Redesigning a minibinder against a tRNA-binding protein

The starting design is an 88-residue helical minibinder that meets its target, a tRNA-binding protein, through two helices and the loop between them. Nothing here was measured: all structures and effects come from a model's predictions.

Target sequence: METNLTWAEFEKVAMYVGTITEVKDFPEARKPAFQLTIDFGEVIGIRKTSAQITKRYAKEVLLNRQIVAVVNFPKKQIGKFMSECLVLGAVGEEGDVILLSPDFRIENGLRIG

Starting design: SEPRRLLENALQAQDYIYREADRLGLAKDKEIVALAKEVYKKVKRLEELVKAYERRGGDPEIERQILKVAAEARRAIDKAIEALRKAQ

Computed backbone of the complex, before any changes:
Amino acid sequence: METNLTWAEFEKVAMYVGTITEVKDFPEARKPAFQLTIDFGEVIGIRKTSAQITKRYAKEVLLNRQIVAVVNFPKKQIGKFMSECLVLGAVGEEGDVILLSPDFRIENGLRIG
Amino acid sequence: SEPRRLLENALQAQDYIYREADRLGLAKDKEIVALAKEVYKKVKRLEELVKAYERRGGDPEIERQILKVAAEARRAIDKAIEALRKAQ
Repeated sequence: METNLTWAEFEKVAMYVGTITEVKDFPEARKPAFQLTIDFGEVIGIRKTSAQITKRYAKEVLLNRQIVAVVNFPKKQIGKFMSECLVLGAVGEEGDVILLSPDFRIENGLRIG
Repeated sequence: SEPRRLLENALQAQDYIYREADRLGLAKDKEIVALAKEVYKKVKRLEELVKAYERRGGDPEIERQILKVAAEARRAIDKAIEALRKAQ
């Protein structure tokens, strides 16, 4: 593992707390995934993304859940769907992804630092 | 305010249900999923009412609806927590 990370490099990754407000199946995706709509507060706004979290989570337990996401990647077209952020998770074996959340419910749009 | 506090408590309880389901490996369990869905429905309705109450400067009719829906949310939450407790 390299140990040359700079503070400037860390600060370039814009990570924020958001709340999942809608979850849809994503049948067009090559790998199993959900489409998520996420509220990041008034400054960042509403963003859409997909996430390969179908192995561990049903749609119903994702609604209103707070998550951590990177919001400053270039937008990415996935078929007809436009991905606008990257939801973060701990990556396990064989596509197992465990979402990250704040310890308690907080304001949408708070930055991770 | 009392309505905002009721909503905040319900949201915290919903988050607790999610954390326990995750910890127990039950985030896809049919019974837990169904109970979580009912909790979400009640919490979402409560949120809509609290926002309307705040926009209208404390309308008493909306406040009565808030108290009713908060009680319904509490019962849904209690059922979900009991189901999680029994699953241990």

On the binder's first helix, Leu11 and Asp15 meet target Arg105, Asp15 through a salt bridge. Gln14 hydrogen-bonds to target Asn64, Tyr18 lies against target Val61, Leu63 and Arg65, and Asp22 pairs with that same arginine. The binder's loop residues Ala27 and Lys28 engage the target loop from Thr54 to Ala58. On the second helix, Val33 and Lys37 touch target Glu60, while Tyr40 rests against target Leu63 and Asn64.

Round 1. The first-helix edit Tyr18Phe is predicted to destabilize the complex. The ring stays against target Val61 and Arg65 and now meets Asn64, but loses Leu63, including the hydroxyl's hydrogen bond to that residue's backbone. In this setting the exchange appears unfavorable, and Tyr18 stays.

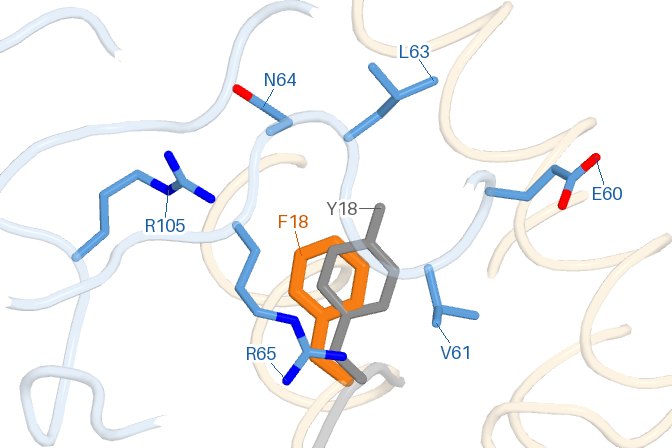
Tyr18Phe beside target Val61, Leu63, Asn64 and Arg65, with the old side chain gray, the new one orange and target residues blue. Only one of the repeated predictions is pictured each time, with dashes for its possible hydrogen bonds; only those that persist from model to model count as bonds in the text.

Round 2. With Gln14Glu, Ala27Thr, Arg56His and Gln65Ala together, predicted binding is much weaker. Glu14 still hydrogen-bonds to target Asn64, and Thr27 adds contacts with target Arg56, Tyr57 and Val61, although Tyr18 loses its packing against target Leu63. Binder positions 56 and 65 make no lasting target contact. The contacts single out no cause, and the set is dropped.

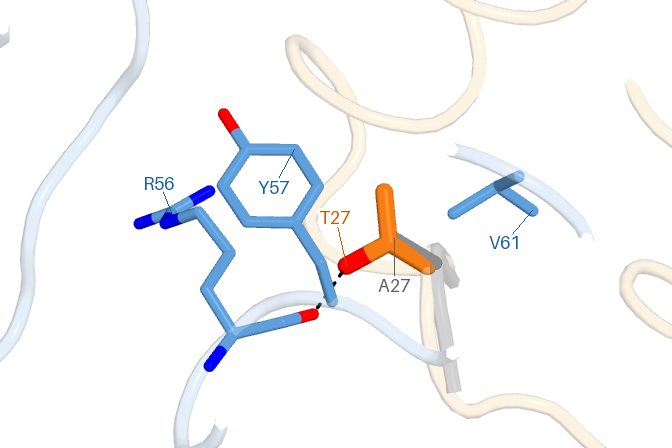
Ala27Thr with target Arg56, Tyr57 and Val61.

Round 3. Combining Arg19Gly, Asp22Glu, Ala36Asn and Tyr40Trp is predicted to be severely damaging. The model cannot place this variant reliably, so its contacts are unknown. Glycine may loosen the first helix, glutamate lengthens the salt-bridge partner of target Arg65, and positions 36 and 40 both gain bulk. Any could contribute, and none is kept.

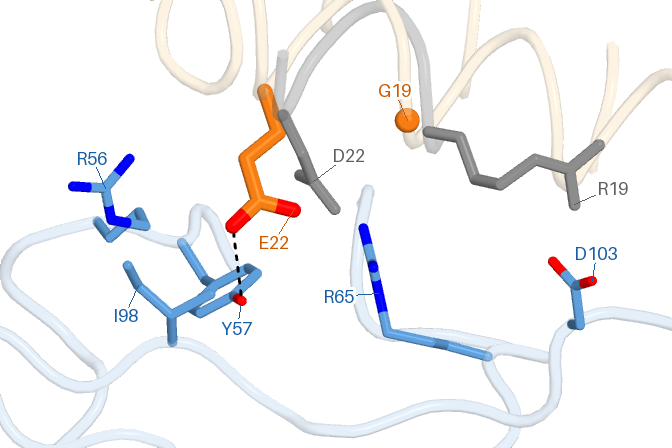
Asp22Glu and Arg19Gly near target Tyr57, Arg65 and Asp103.

Round 4. Gln14Asn, Asp15Ser, Asp22Glu and Tyr40Lys together greatly reduce predicted binding, leaving the binder's position uncertain. The original side chains supplied a hydrogen bond to target Asn64, salt bridges to Arg105 and Arg65, and a ring against Leu63. With all these altered at once, the loss cannot be apportioned. The starting design remains the best so far.

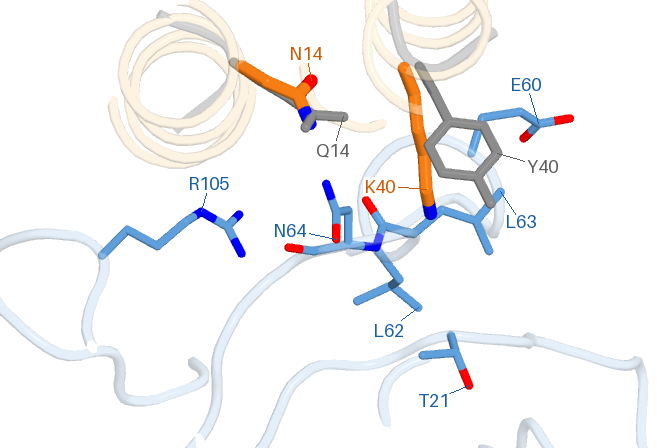
Tyr40Lys and Gln14Asn overlaid on the earlier design's pose, near target Leu63, Asn64 and Arg105.

Round 5. Lys37Leu, in the second helix, is predicted to stabilize the complex. Both side chains lie against target Glu60, and the lysine formed no salt bridge despite its opposite charge. Leucine may cover the glutamate's carbon chain with less flexibility to lose, while also favoring a helix. The edit is carried forward.

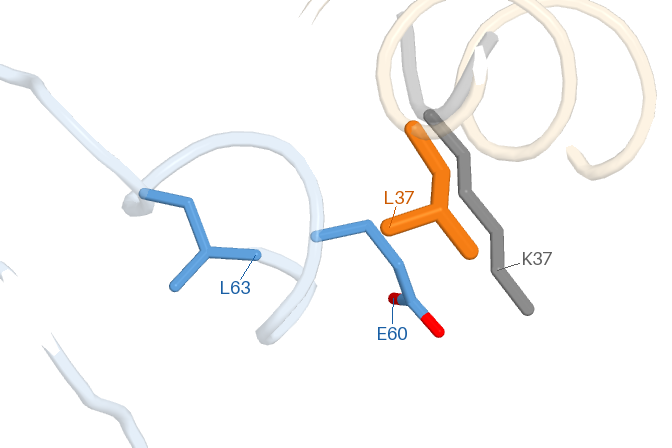
Lys37Leu beside target Glu60 and Leu63.

Round 6. After Asp15Pro, Ala27Gly, Val33Ala and Arg56Lys, predicted binding is improved. Pro15 gives up the salt bridge and only grazes target Arg105, but binder Gln12 now lies against that arginine and hydrogen-bonds to its backbone. Gly27 preserves the backbone bond to target Ala58, Ala33 keeps target Glu60 while losing Ala58, and binder Lys56 stays off the interface. Tyr18 also loses its packing against target Leu63, and Lys28 against Ala58. The Gln12 contact may offset these losses, though no single edit can be credited. All four join the best design so far.

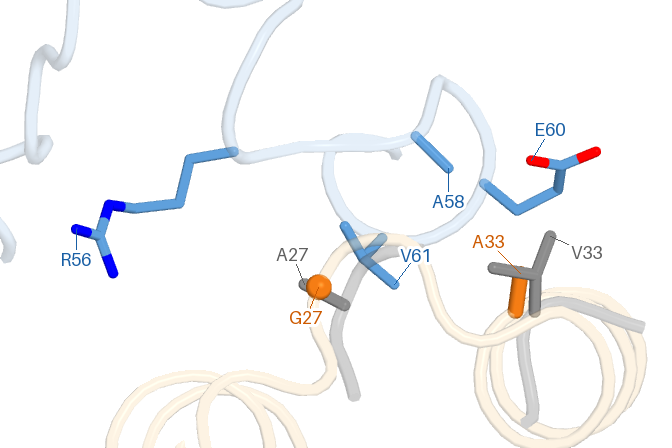
Ala27Gly and Val33Ala near target Arg56, Ala58, Glu60 and Val61.

Round 7. Tyr40Leu is predicted to destabilize the complex considerably. Leucine reaches the same target residues, Leu63 and Asn64, so a change of partners is not the explanation. A broad, flat ring plausibly covers this patch better than a shorter, branched side chain. Tyr40 is retained.

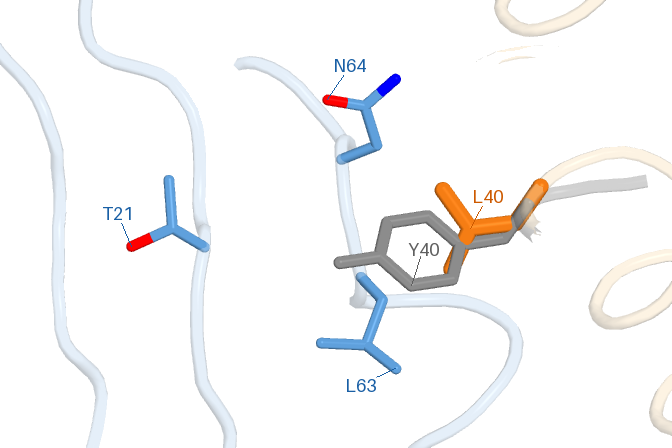
Tyr40Leu with target Thr21, Leu63 and Asn64.

Round 8. For Pro15Ile, Asp22Asn, Leu37Asn and Tyr40Phe, predicted binding is far weaker, and no dependable arrangement emerges. Asn22 lacks the charge that paired with target Arg65, Asn37 replaces the nonpolar side chain beside target Glu60, and Phe40 lacks the hydroxyl. These effects and that of Ile15 cannot be separated, and the set is discarded.

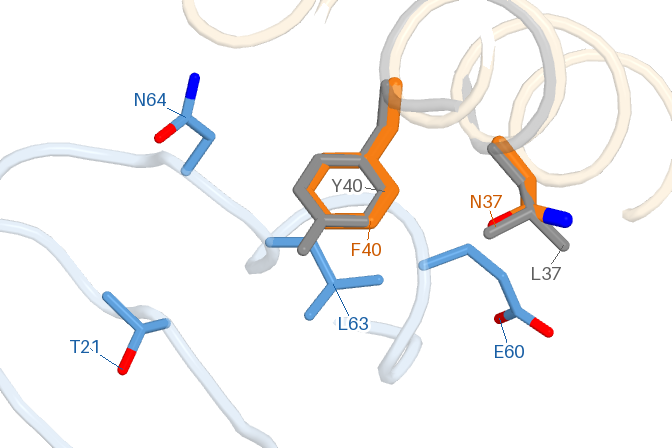
Tyr40Phe and Leu37Asn superimposed on the earlier design's pose, near target Glu60, Leu63 and Asn64.

Round 9. The loop edit Lys28Met is predicted to be highly damaging. Methionine follows target Lys55, Arg56 and Tyr57 as lysine did, and adds Ala58, but cannot donate the hydrogen bond to the backbone of Thr54. Lysine's charged tip seems to matter more than the extra packing, so Lys28 stays.

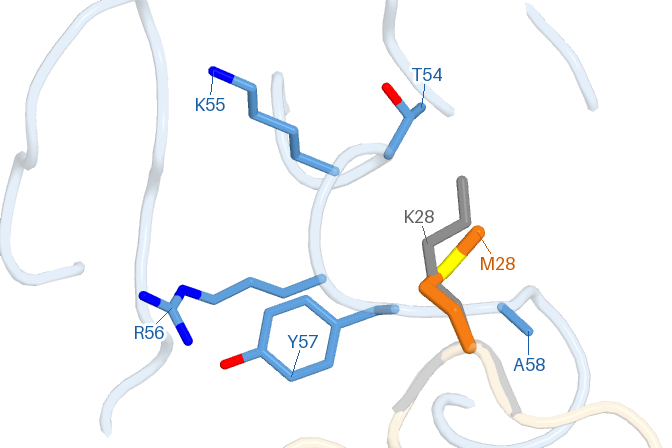
Lys28Met along the target loop from Thr54 to Ala58.

Round 10. With Gln14Met, Asp22Asn, Gly27Arg and Ala36Leu, predicted binding is sharply reduced, and the model offers no trustworthy placement. The edits remove the amide that bonded to target Asn64 and the charge facing Arg65, and enlarge two small residues at the interface. Lost polar contacts and crowding are both plausible causes. None of the edits is adopted.

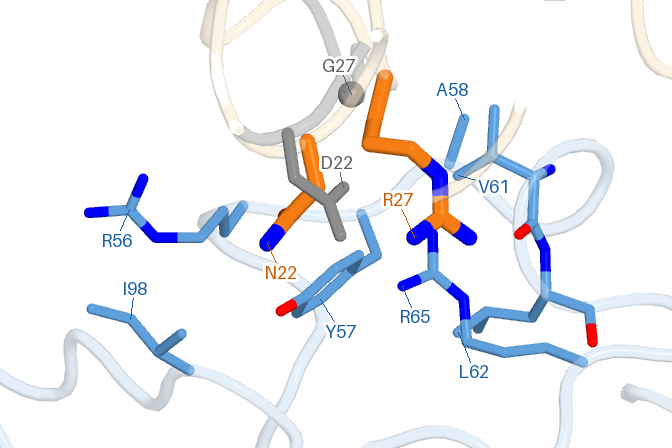
Gly27Arg and Asp22Asn laid over the earlier design's pose, near target Tyr57, Ala58, Val61 and Arg65.

Round 11. Tyr18Phe, now made on the round 6 design, is predicted to be advantageous. As in round 1, the ring contacts target Val61, Asn64 and Arg65 and forfeits the hydrogen bond to Leu63. This time, however, the tyrosine had already lost its packing against Leu63, so there may be less to give up. The same edit can thus go either way in different surroundings. Phe18 enters the best design so far.

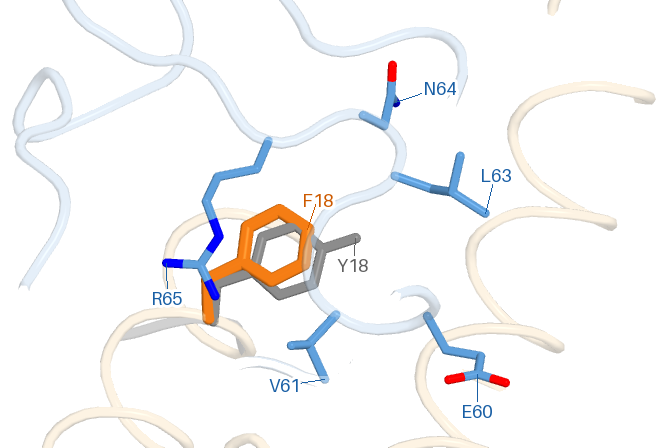
Tyr18Phe among target Val61, Leu63, Asn64 and Arg65.

Round 12. Ala36Gly, in the second helix, makes predicted binding weaker. The alanine methyl touched target Val61, whereas glycine has no persistent contact. Binder Phe18 also loses Val61, and Ala33 loses target Glu60. The methyl probably supports this small cluster, and glycine may loosen the helix as well. Ala36 stays.

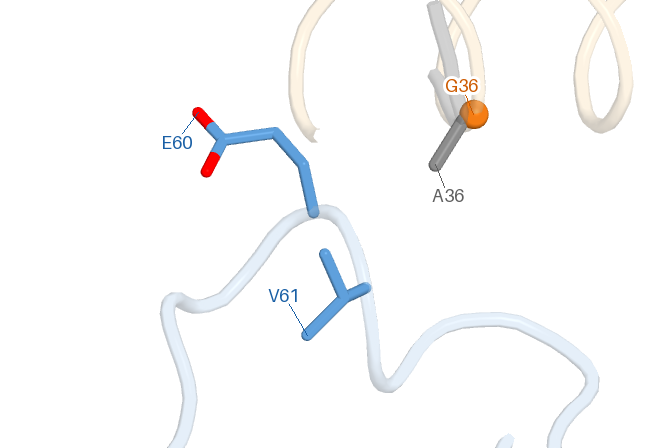
Ala36Gly next to target Glu60 and Val61.

Round 13. With Gln14Glu alone, predicted binding is reduced. Both side chains rest against target Asn64 and hydrogen-bond to it, so the contacts do not explain the difference. A carboxylate may cost more to strip of water than a neutral amide, and it can only accept hydrogen bonds. Gln14 is kept.

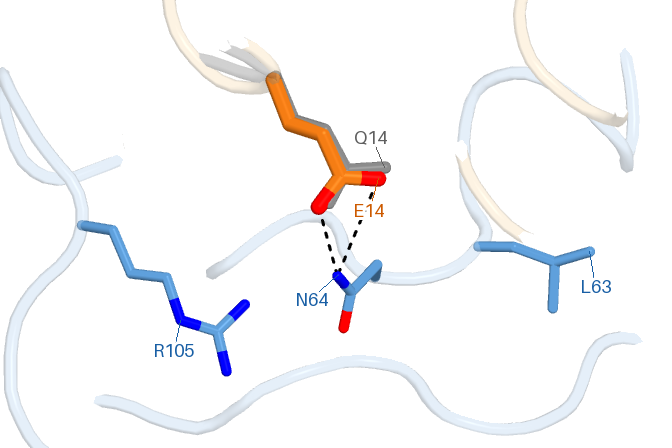
Gln14Glu with target Leu63, Asn64 and Arg105.

Round 14. Lys28Tyr is predicted to destabilize the complex substantially. Tyrosine keeps a hydrogen bond to the backbone of target Thr54, adds one to Tyr57 and touches the whole stretch through Ala58. However, the binder shifts, with Pro15 losing target Phe104 and Ala33 losing target Glu60. Taken with round 9, this suggests the site needs lysine's slender shape and charged end, beyond a hydrogen bond alone. The edit is set aside.

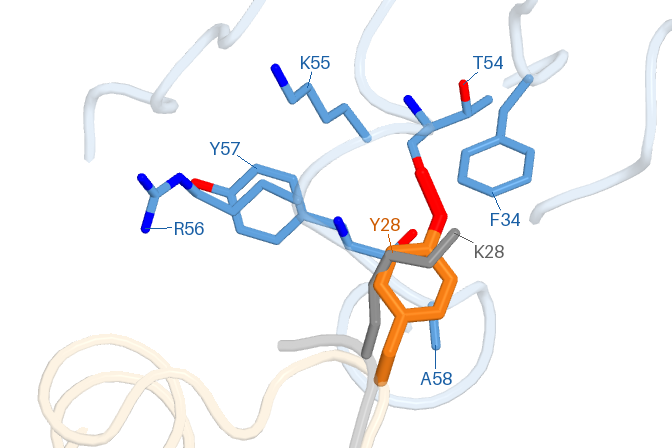
Lys28Tyr with target Phe34 and the loop from Thr54 to Ala58.

Round 15. Gln12Leu, in the first helix, is predicted to be damaging. Glutamine lay against target Arg105 and hydrogen-bonded to its backbone, while leucine holds no consistent contact. Binder Pro15 also loses target Phe104. The amide likely tethers this end of the helix, and it is retained.

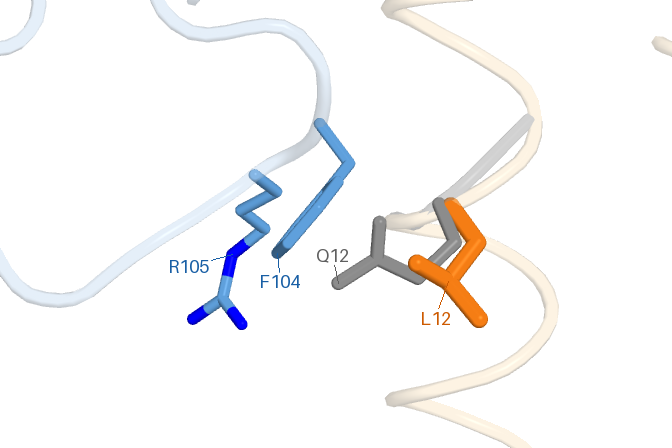
Gln12Leu near target Phe104 and Arg105.

Round 16. Pro15Asp, Phe18Ser, Gly27Glu and Tyr40Thr together make predicted binding much weaker, with no reliable docking. The edits remove both rings flanking target Asn64, replace the proline against Phe104 and Arg105, and add a charge in the binder's loop. Losing so much aromatic surface is a plausible cause, but is not isolated here. The set is not kept.

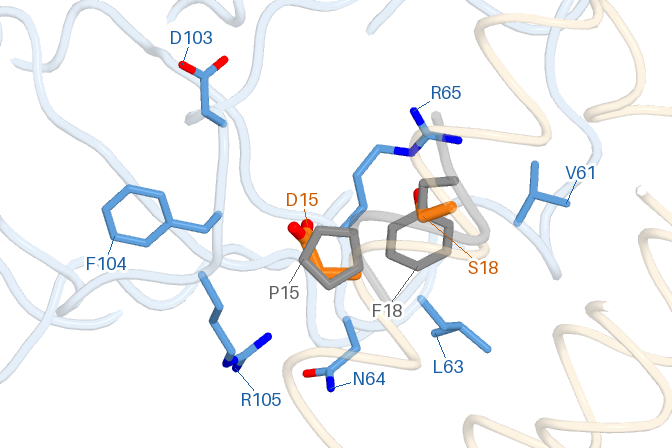
Phe18Ser and Pro15Asp mapped onto the earlier design's pose, near target Val61, Asn64, Arg65, Phe104 and Arg105.

The best design overall comes from round 11 and carries Asp15Pro, Tyr18Phe, Ala27Gly, Val33Ala, Lys37Leu and Arg56Lys. Its interface is modelled with confidence, and its predicted binding is much stronger than that of the starting design.

Final design: SEPRRLLENALQAQPYIFREADRLGLGKDKEIAALALEVYKKVKRLEELVKAYERKGGDPEIERQILKVAAEARRAIDKAIEALRKAQ

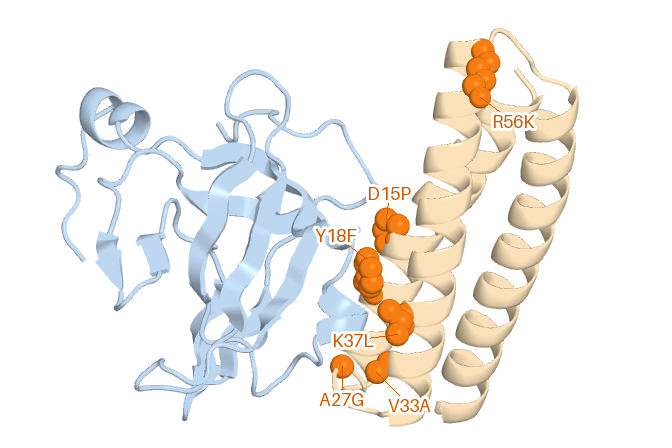
The whole final complex, with the target pale blue, the binder pale orange and side chains that differ from the start as orange spheres.

Against this target, the predictions favor aromatic rings at binder positions 18 and 40, covering the surface from target Val61 to Arg65. Tyrosine is preferred to leucine at 40, while the choice of phenylalanine or tyrosine at 18 depends on the rest of the design. Alongside them, the binder is best served by Ala36 against target Val61 and a nonpolar Leu37 against target Glu60.

The favored polar anchors are Lys28, bonding to the backbone of target Thr54, and the neutral amides Gln12 and Gln14, bonding to the target's Arg105 backbone and Asn64. Binder Asp22 pairs with target Arg65, and Arg19 bonds to the backbone of target Asp103, though neither was edited alone. Pro15, Gly27 and Ala33 are supported only as part of a group.

The predictions argue against methionine or tyrosine at binder position 28, leucine at 12 or 40, glutamate at 14 and glycine at 36. They also discourage judging an edit by added contacts alone, since both replacements of Lys28 touch more of the target yet are predicted to bind far more weakly.